# An antibody Fv against a phage tail assembly chaperone

The target is the phage tail assembly chaperone protein E (or 41 or 14) from Bacillota, possibly a single domain of it.

Target sequence: MFDISLVSKRYFEVKFENGLSLKVEPPKLGVIKKITALSKTRNEDAMDDLAEAVKMILSKNKNGYKVTDEIIDEIDFDQLNEILTAYFEWLAKTKNTPN

Starting Fv, with heavy (HC) and light (LC) chains each numbered sequentially: VH: EVQLVESGGGLVQPGGSLRLSCAASGFKISNSWIDWVRQAPGKGLEWVADVQDNGIEIIYNQRFKGRFTLSVDRSKNTLYLQMNSLRAEDTAVYYCARINFRSAGMDYWGQGTLVTVSS VL: DIQMTQSPSSLSASVGDRVTITCKASQDIFKALAWYQQKPGKAPKLLIYSSDKLYTGVPSRFSGSGSGTDFTLTISSLQPEDFATYYCQQVVMIRTTFGQGTKVEIK

This is the structural model for those sequences.
């Protein structure tokens, strides 16, 4: 019997300059869909949607930290994009390494 | 115009149940962080639970483990706190409060609803 | 959970006095601290957020300071309407906690 509760958890880790360190949990499918939709915005709302996507990603942390707009505002545009890119790269990795 | 109104408090015997309501106006609860906070007569503030804007995350104070359950009715823009197996120590005014997205301060509070658990 | 300890638990003061209330966190909460004022029979009212930022409509005689574990609320010149109970709150964690409160009474 495959017991889904026994699957080990992996975390996406982010450390901020102020010393705050987050262990971001794997997202559920509904959450991935929302994050993906926000990350694809290509109009005047793109910056706000990028910030919201990153906030949503980081808010799912094992540590129990509240990720507020004030925290997100300290991250510049390039850093927000790098967090998002690294997150999706981390999601795409699998526990089983091909040969 | 942001407003929160609690209701459903009253007198209940130990072991009983109550469902409290937090009706919101001037904003969508589906887009907000809202907490329940209680205050026993003459005592300080105690955090009870948090619901976050996507409706999929609900975090409880472990002190109330298994006895209290939050739910959301988006169509009525209302948050519910179901309280079971009530004890005398649960006697308190229960507030709901909106968490400010910028700083996490609780900027809007309801007036509170009194729950009295007494033989 | 992060414990928040306020000092003093009560104080007596006169109108015009400078009042200082302290709040200590059991671990680093950065600047994620809020201060509330509560009068009897009323809900708490947000005064200070992010340790030192004044909430809209709050009189400038209120100020906050601190970072890390040690925080201070100051009322520079106490007014009759300031006699109330004051609470600090760490908002760094979803599992938020309040200090036990400081009652400010008329002398």
């Amino acid at each position: 019997m495959f017991d889904i509760s026994l699957v080990s958890k992996r975390y996406f880790e982010v450390k901020f300059e102020n010393g705050l360190s987050l262990k971001v949990e794997p997202p559920k499918l509904g959450v991935i869909k929302k994050i993906t939709a926000l990350s694809k915005t290509r109009n005047e709302d793109a910056m706000d949607d990028l910030a919201e996507a990153v906030k949503m990603i980081l808010s799912k942390n094992k540590n129990g930290y509240k990720v507020t707009d004030e925290i997100i505002d300290e991250i510049d545009f390039d850093q927000l994009n790098e967090i998002l890119t690294a997150y999706f790269e981390w999601l795409a990795k699998t526990k089983n390494t091909p040969n | 115009e942001v407003q929160l109104v609690e209701s459903g408090g009253g007198l209940v015997q130990p072991g009983g149940s109550l469902r409290l309501s937090c009706a919101a106006s001037g904003f969508k609860i589906s887009n907000s962080w809202i907490d329940w906070v209680r205050q026993a007569p003459g005592k300080g503030l105690e955090w009870v639970a948090d619901v976050q804007d996507n409706g999929i995350e609900i975090i409880y104070n472990q002190r109330f483990k298994g006895r209290f359950t939050l739910s959301v009715d988006r169509s009525k823009n209302t948050l519910y706190l179901q309280m079971n197996s009530l004890r005398a120590e649960d006697t308190a005014v229960y507030y709901c409060a909106r968490i400010n997205f910028r700083s996490a301060g609780m900027d809007y509070w309801g007036q509170g609803t009194l729950v009295t658990v007494s033989s | 959970d992060i414990q928040m300890t306020q000092s003093p638990s009560s104080l007596s003061a006169s109108v015009g006095d400078r009042v200082t209330i302290t709040c200590k966190a059991s671990q680093d909460i950065f600047k994620a601290l809020a201060w509330y004022q509560q009068k009897p029979g009323k809900a708490p009212k947000l005064l200070i957020y992010s340790s030192d930022k004044l909430y809209t409509g709050v009189p400038s005689r209120f100020s906050g300071s601190g970072s890390g574990t040690d925080f201070t609320l100051t009322i520079s010149s106490l007014q009759p309407e300031d006699f109330a109970t004051y609470y600090c709150q760490q908002v760094v964690m979803i599992r938020t906690t309040f200090g036990q409160g400081t009652k400010v009474e008329i002398k």

All structures and binding effects described here are computed predictions, not measurements.

## 1. HC positions 101 and 102

The first mutant replaces F with Y at HC position 101 and R with E at HC position 102. The phenylalanine makes a main-chain hydrogen bond with target D69. The arginine rests against D69, makes backbone hydrogen bonds with target T68 and E70, and forms a salt bridge with D73.

The predicted interface after these replacements is far less stable, so the starting design remains the reference for comparison. The backbone bonds survive, but HC E102 loses the salt bridge and brings negative charge close to target D69. Charge reversal is the likelier cause, although neither replacement is tested alone.

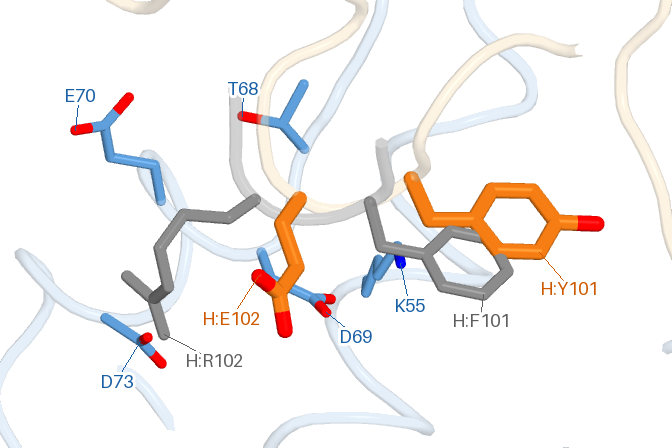
HC F101 to Y and R102 to E near target D69, E70 and D73, with old side chains gray, new ones orange and target residues blue. Only one of the repeated predictions is pictured each time, with dashes for its possible hydrogen bonds; the discussion ignores those that don't recur across predictions.

## 2. HC positions 54 and 101

The replacements are N to Q at HC position 54, which hydrogen-bonds to target K34, and F to D at HC position 101, the backbone partner of target D69.

If both are applied, binding is predicted to go up, and this mutant becomes the reference. Both bonds persist, and LC I94 gains contact with target K66. HC D101 lies near the like-charged target D69, so the pair may succeed despite some repulsion.

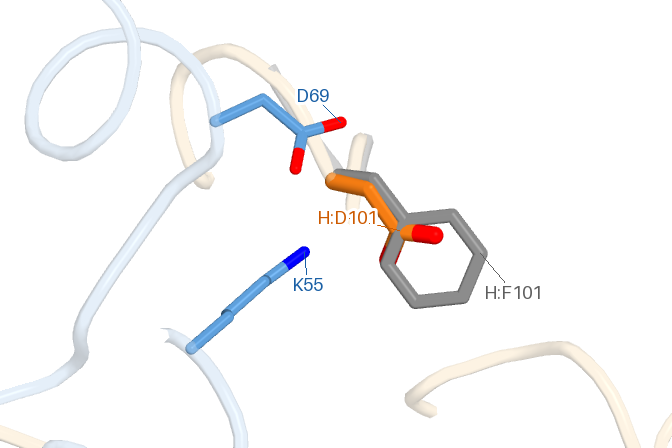
HC F101 to D, beside target K55 and D69.

## 3. LC position 92

V changes to F at LC position 92, where valine lies against target Y65 and pairs with the backbone of K66.

The expected effect is that binding gets neither stronger nor weaker, and the reference stands. The ring keeps both contacts and reaches target L20, while HC Q54 loses its bond to target K34. Gain and loss may cancel.

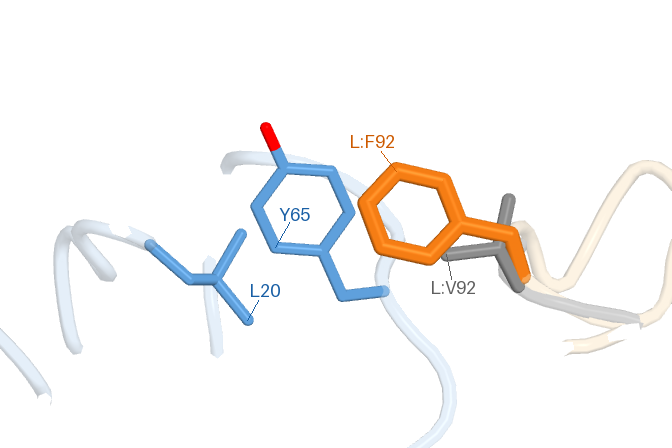
LC V92 to F, with target L20 and Y65.

## 4. HC position 50 and LC position 94

This mutant combines D to V at HC position 50 with I to D at LC position 94. The original aspartate forms a salt bridge with target K66. The isoleucine contacts target G64 and K66 and bonds to the G64 backbone.

The modelled interface is far less stable, and neither replacement is kept. No reliable bound arrangement emerges, so the new contacts are unknown. Removing both a countercharge and a nonpolar neighbor of K66 is a plausible cause.

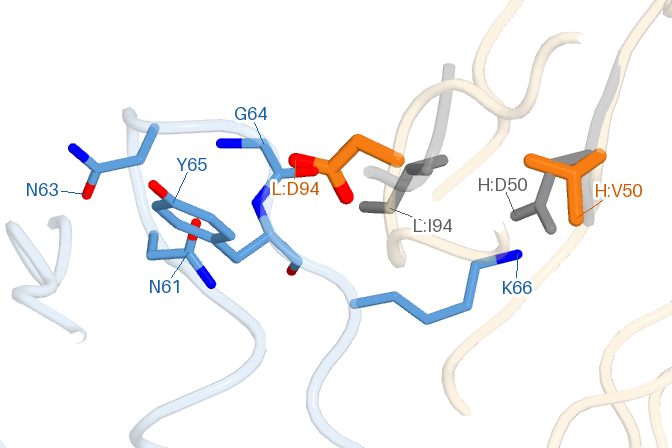
HC D50 to V and LC I94 to D, superimposed on the reference pose near target G64, Y65 and K66.

## 5. HC position 35

D changes to Y at HC position 35, where aspartate only grazes target K66.

With this replacement, binding is predicted to go down, and the aspartate stays. Tyrosine presses against K66 and hydrogen-bonds to it, while HC Q54 loses its bond to target K34. A small acid near the lysine may be worth more than direct contact from a bulky ring.

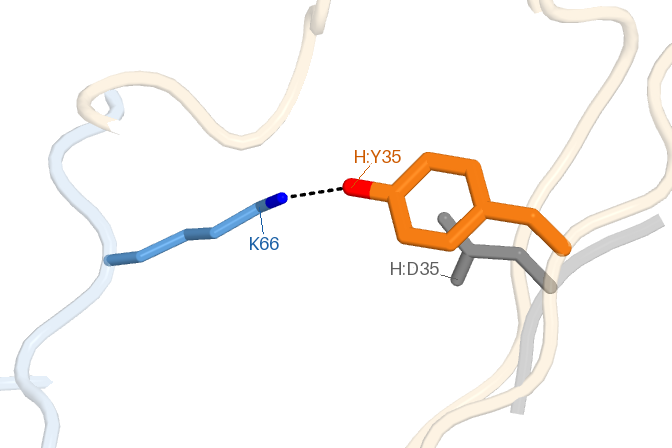
HC D35 to Y, beside target K66.

## 6. HC position 101

The replacement is D to K at HC position 101. The aspartate bonds to the backbone of target D69 while holding a like charge near it.

The expected effect is stronger binding, and the mutant becomes the reference. Lysine preserves the backbone bond and removes the close pairing of acids. That relief probably outweighs the loss of a salt bridge between HC D53 and target K60.

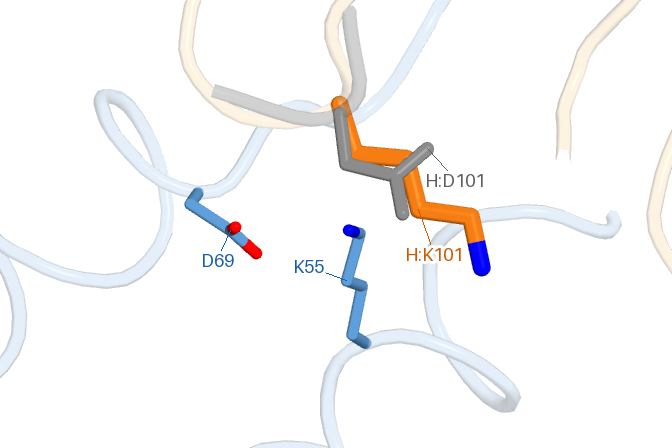
HC D101 to K, with target K55 and D69.

## 7. HC position 28

K changes to S at HC position 28, a site in the first heavy-chain loop with no consistent target contact.

The computed interface is about as stable as before, so the reference is unchanged. Serine finds no partner either, suggesting that this position contributes little to recognition.

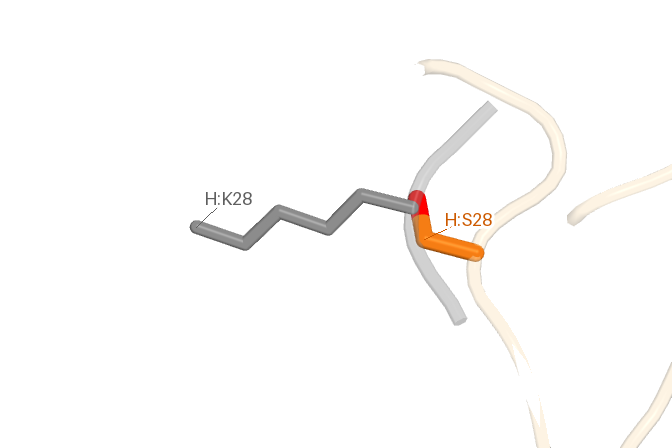
HC K28 to S, with no target residue near enough to show.

## 8. HC position 99 and LC position 49

The replacements are I to F at HC position 99 and Y to N at LC position 49, in the framework. The isoleucine brushes target K66, and the tyrosine brushes target E70.

If both are applied, predicted binding goes down, and the reference holds. HC F99 contacts target K66 and T68, but LC N49 has no lasting contact and HC R102 loses its backbone bond with target E70. The larger ring may displace the third heavy-chain loop, or the tyrosine may have supported it.

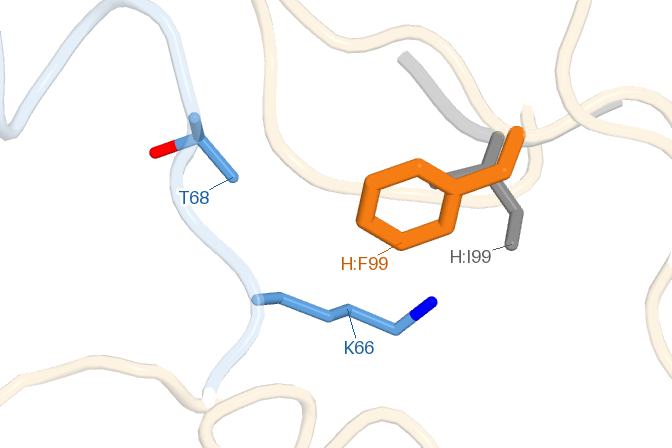
HC I99 to F, near target K66 and T68.

## 9. HC position 103

S changes to K at HC position 103, where serine lightly touches target T68 and E70.

The expected effect is much weaker binding, and serine is retained. Lysine finds no steady partner despite the nearby acid. HC R102 loses its backbone bond with target E70, and HC K101 now lies near the like-charged target K55. The long side chain seems to disturb the seating of the loop.

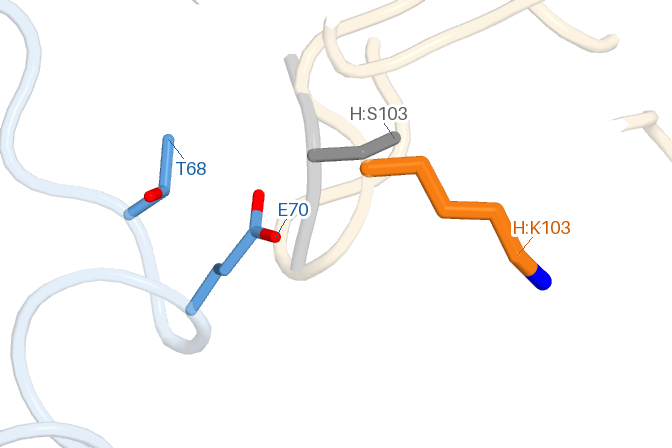
HC S103 to K, with target T68 and E70.

## 10. HC position 103 and LC position 91

This mutant pairs S to G at HC position 103 with V to F at LC position 91. The serine skims target T68 and E70, and the valine skims target K66.

The predicted interface is far less stable, and the pair is set aside. Glycine keeps only a faint contact with E70, while the ring lies against K66. A looser loop or crowding around the lysine could be responsible, but the contacts do not explain so large a loss.

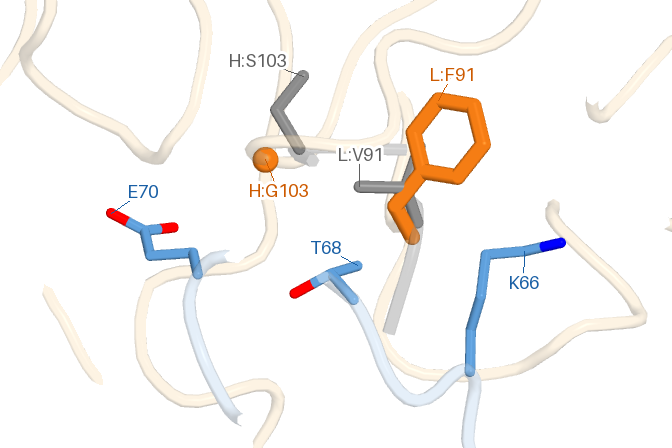
HC S103 to G and LC V91 to F, near target K66, T68 and E70.

## 11. HC positions 50 and 99

The replacements are D to E at HC position 50, which forms a salt bridge with target K66, and I to P at HC position 99, which just reaches the same lysine.

With both applied, binding is predicted to rise, giving a new reference. Glutamate keeps the bridge, proline remains a marginal contact, and HC A104 now rests against K66. The longer acid may reach its partner more easily, or proline may favorably shape the loop; their effects cannot be separated.

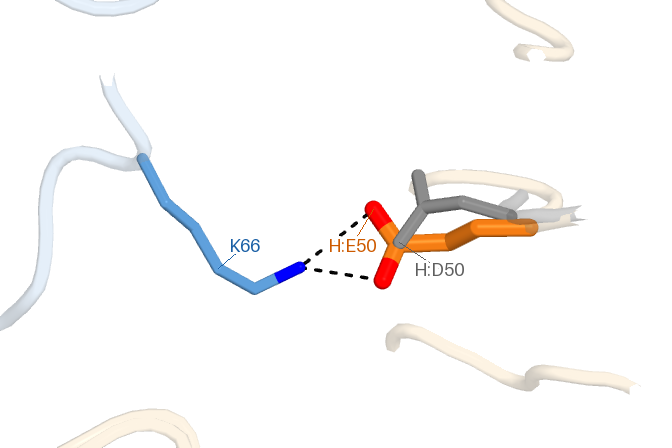
HC D50 to E, beside target K66.

## 12. HC positions 55 and 101

G changes to I at HC position 55, and K to R at HC position 101. The glycine has no regular target contact, while the lysine bonds to the backbone of target D69.

The expected effect is stronger binding, and both replacements enter the reference. Isoleucine settles against target V31, M56, S59 and K60. Arginine keeps the backbone bond and adds a salt bridge to target E52, though close to the positive K55.

Nearby, HC W33 gains target V67, and HC Q54 gains target M56 and a backbone bond with K34. LC F30 and LC M93 give up some packing. Both the new nonpolar contact and the added charge pair could contribute.

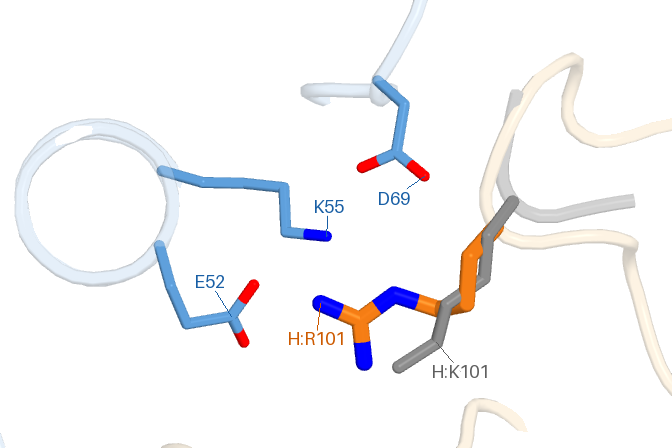
HC K101 to R, with target E52, K55 and D69.

## 13. HC position 57 and LC position 92

The replacements are E to N at HC position 57 and V to Y at LC position 92. The glutamate forms salt bridges with target K28 and K60. The valine contacts target Y65 and the K66 backbone.

The modelled interface is less stable, so the reference stays. Tyrosine preserves the valine's contacts, but asparagine loses both bridges. HC I55 also parts from target V31, and HC I56 from target K28. Since another aromatic residue was tolerated at LC position 92, the missing acid is the likelier cause.

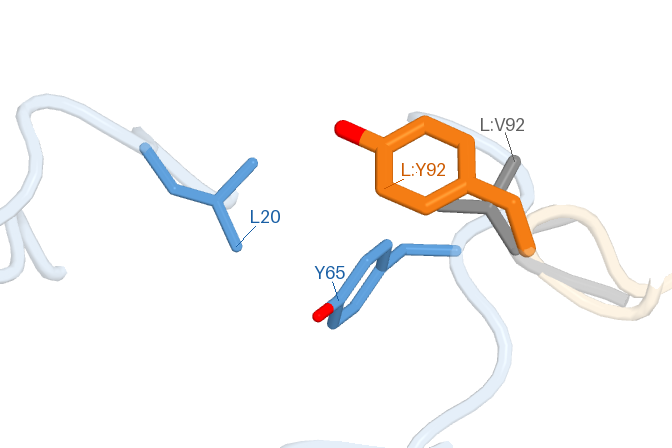
LC V92 to Y, near target L20 and Y65.

## 14. HC positions 53 and 56

D changes to N at HC position 53, and I to R at HC position 56. The aspartate grazes target K34. The isoleucine lies against target K28 and V31 and has a backbone hydrogen bond with K28.

If both are applied, predicted binding stays about flat, and neither is adopted. Arginine keeps the bond without the packing, asparagine has no steady contact, and HC Q54 and HC I55 lose some contacts too. The contacts do not reveal why these losses cost so little.

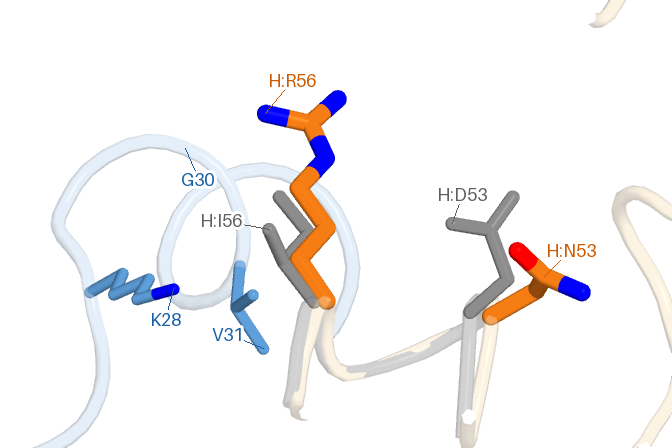
HC D53 to N and I56 to R, with target K28, G30 and V31.

## 15. HC position 104 and LC position 53

This mutant combines A to Y at HC position 104 with K to R at LC position 53. The alanine sits against target K66, and the lysine forms a salt bridge with target E70.

The expected effect is far weaker binding, and the reference is retained. Tyrosine touches target K66 and T68, but arginine fails to keep the bridge despite its positive charge. Bulk beside K66, the lost bridge, or both may account for the decline.

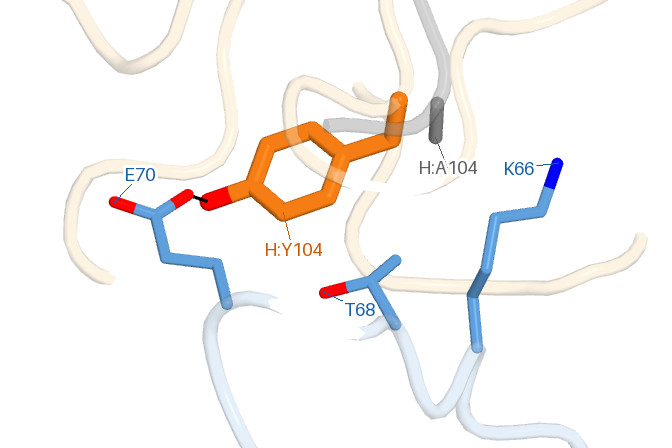
HC A104 to Y, near target K66, T68 and E70.

## 16. HC positions 55 and 99

The replacements are I to V at HC position 55 and P to S at HC position 99. The isoleucine covers target V31, M56, S59 and K60, while the proline brushes target K66.

The computed interface is less stable, and the mutant is dropped. Valine only just reaches V31 and M56, and serine remains marginal at K66. HC W33, HC Q54 and HC I56 lose contacts, although the light chain regains some. Shorter reach at position 55 is a plausible cause, but losing proline's rigidity may also matter.

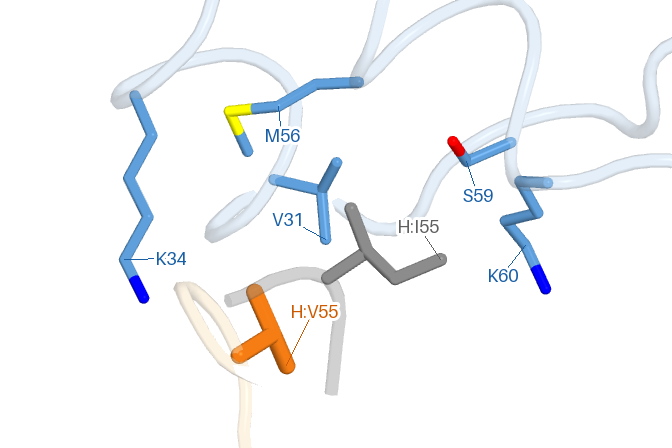
HC I55 to V, with target V31, M56, S59 and K60.

## 17. HC positions 55 and 101

I changes to Y at HC position 55, and R to S at HC position 101. The isoleucine occupies the patch around target M56. The arginine bridges to target E52, lies near K55 and bonds to the D69 backbone.

With both applied, binding is predicted to stay about level, leaving the reference in place. Tyrosine contacts target M56 and S59, while HC Q54 loses target E52 and M56. Serine keeps the backbone bond and adds another hydrogen bond to D69. That bond and reduced repulsion from K55 may offset the lost salt bridge.

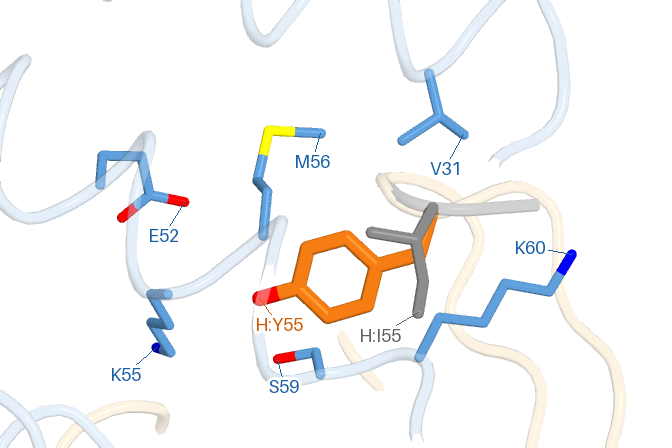
HC I55 to Y, near target V31, M56, S59 and K60.

## 18. HC position 55 and LC position 50

The replacements are I to S at HC position 55 and S to R at LC position 50. The isoleucine contacts target V31, M56, S59 and K60, and the original serine hydrogen-bonds to target E70.

The expected effect is weaker binding, and the reference stands. LC R50 gains a salt bridge with E70, but HC S55 merely grazes target K60, and HC I56 loses its hold on target K28 and V31. The new charge pair apparently cannot make up for the lost packing.

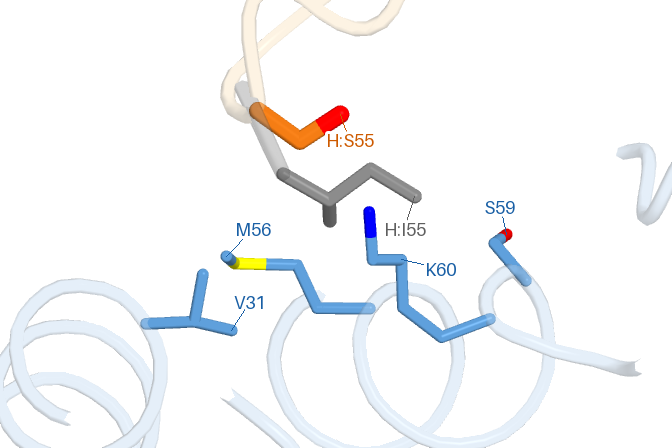
HC I55 to S, with target V31, M56, S59 and K60.

## What the target favors

The best design is mutant 12, with a confidently modelled interface and far better predicted binding than the starting Fv. It carries HC E50, Q54, I55, P99 and R101, with the light chain unchanged.

Final sequence: VH: EVQLVESGGGLVQPGGSLRLSCAASGFKISNSWIDWVRQAPGKGLEWVAEVQDQIIEIIYNQRFKGRFTLSVDRSKNTLYLQMNSLRAEDTAVYYCARPNRRSAGMDYWGQGTLVTVSS VL: DIQMTQSPSSLSASVGDRVTITCKASQDIFKALAWYQQKPGKAPKLLIYSSDKLYTGVPSRFSGSGSGTDFTLTISSLQPEDFATYYCQQVVMIRTTFGQGTKVEIK

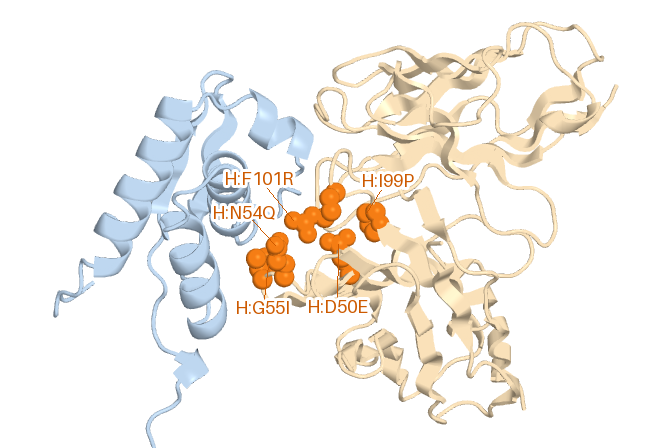
The final complex, with the target pale blue, the binder pale orange and side chains that differ from the start as orange spheres.

The predictions favor a snug site around target K66, with an acid at HC position 50 and nonpolar contacts from HC W33, HC A104 and LC I94. LC positions 92 to 94 hold the same target loop through backbone bonds and packing against Y65.

Toward the acidic stretch of target D69, E70 and D73, they favor HC R102, LC K53 and a hydrogen-bond donor at LC position 50. HC position 101 bonds through its backbone and accepts varied side chains, with lysine preferred to aspartate and arginine able to reach target E52. The patch around target V31 and M56 appears to suit a sizable hydrophobic residue at HC position 55, with an acid at HC position 57 facing target K28 and K60.

The predictions argue against removing these charged partners, shrinking HC position 55 or replacing HC S103. They also disfavor new aromatic rings around target K66, at HC positions 35, 99 and 104 or LC position 91, even though each adds contact. Most of these warnings rest on paired replacements; only HC Y35 and HC K103 were tested alone.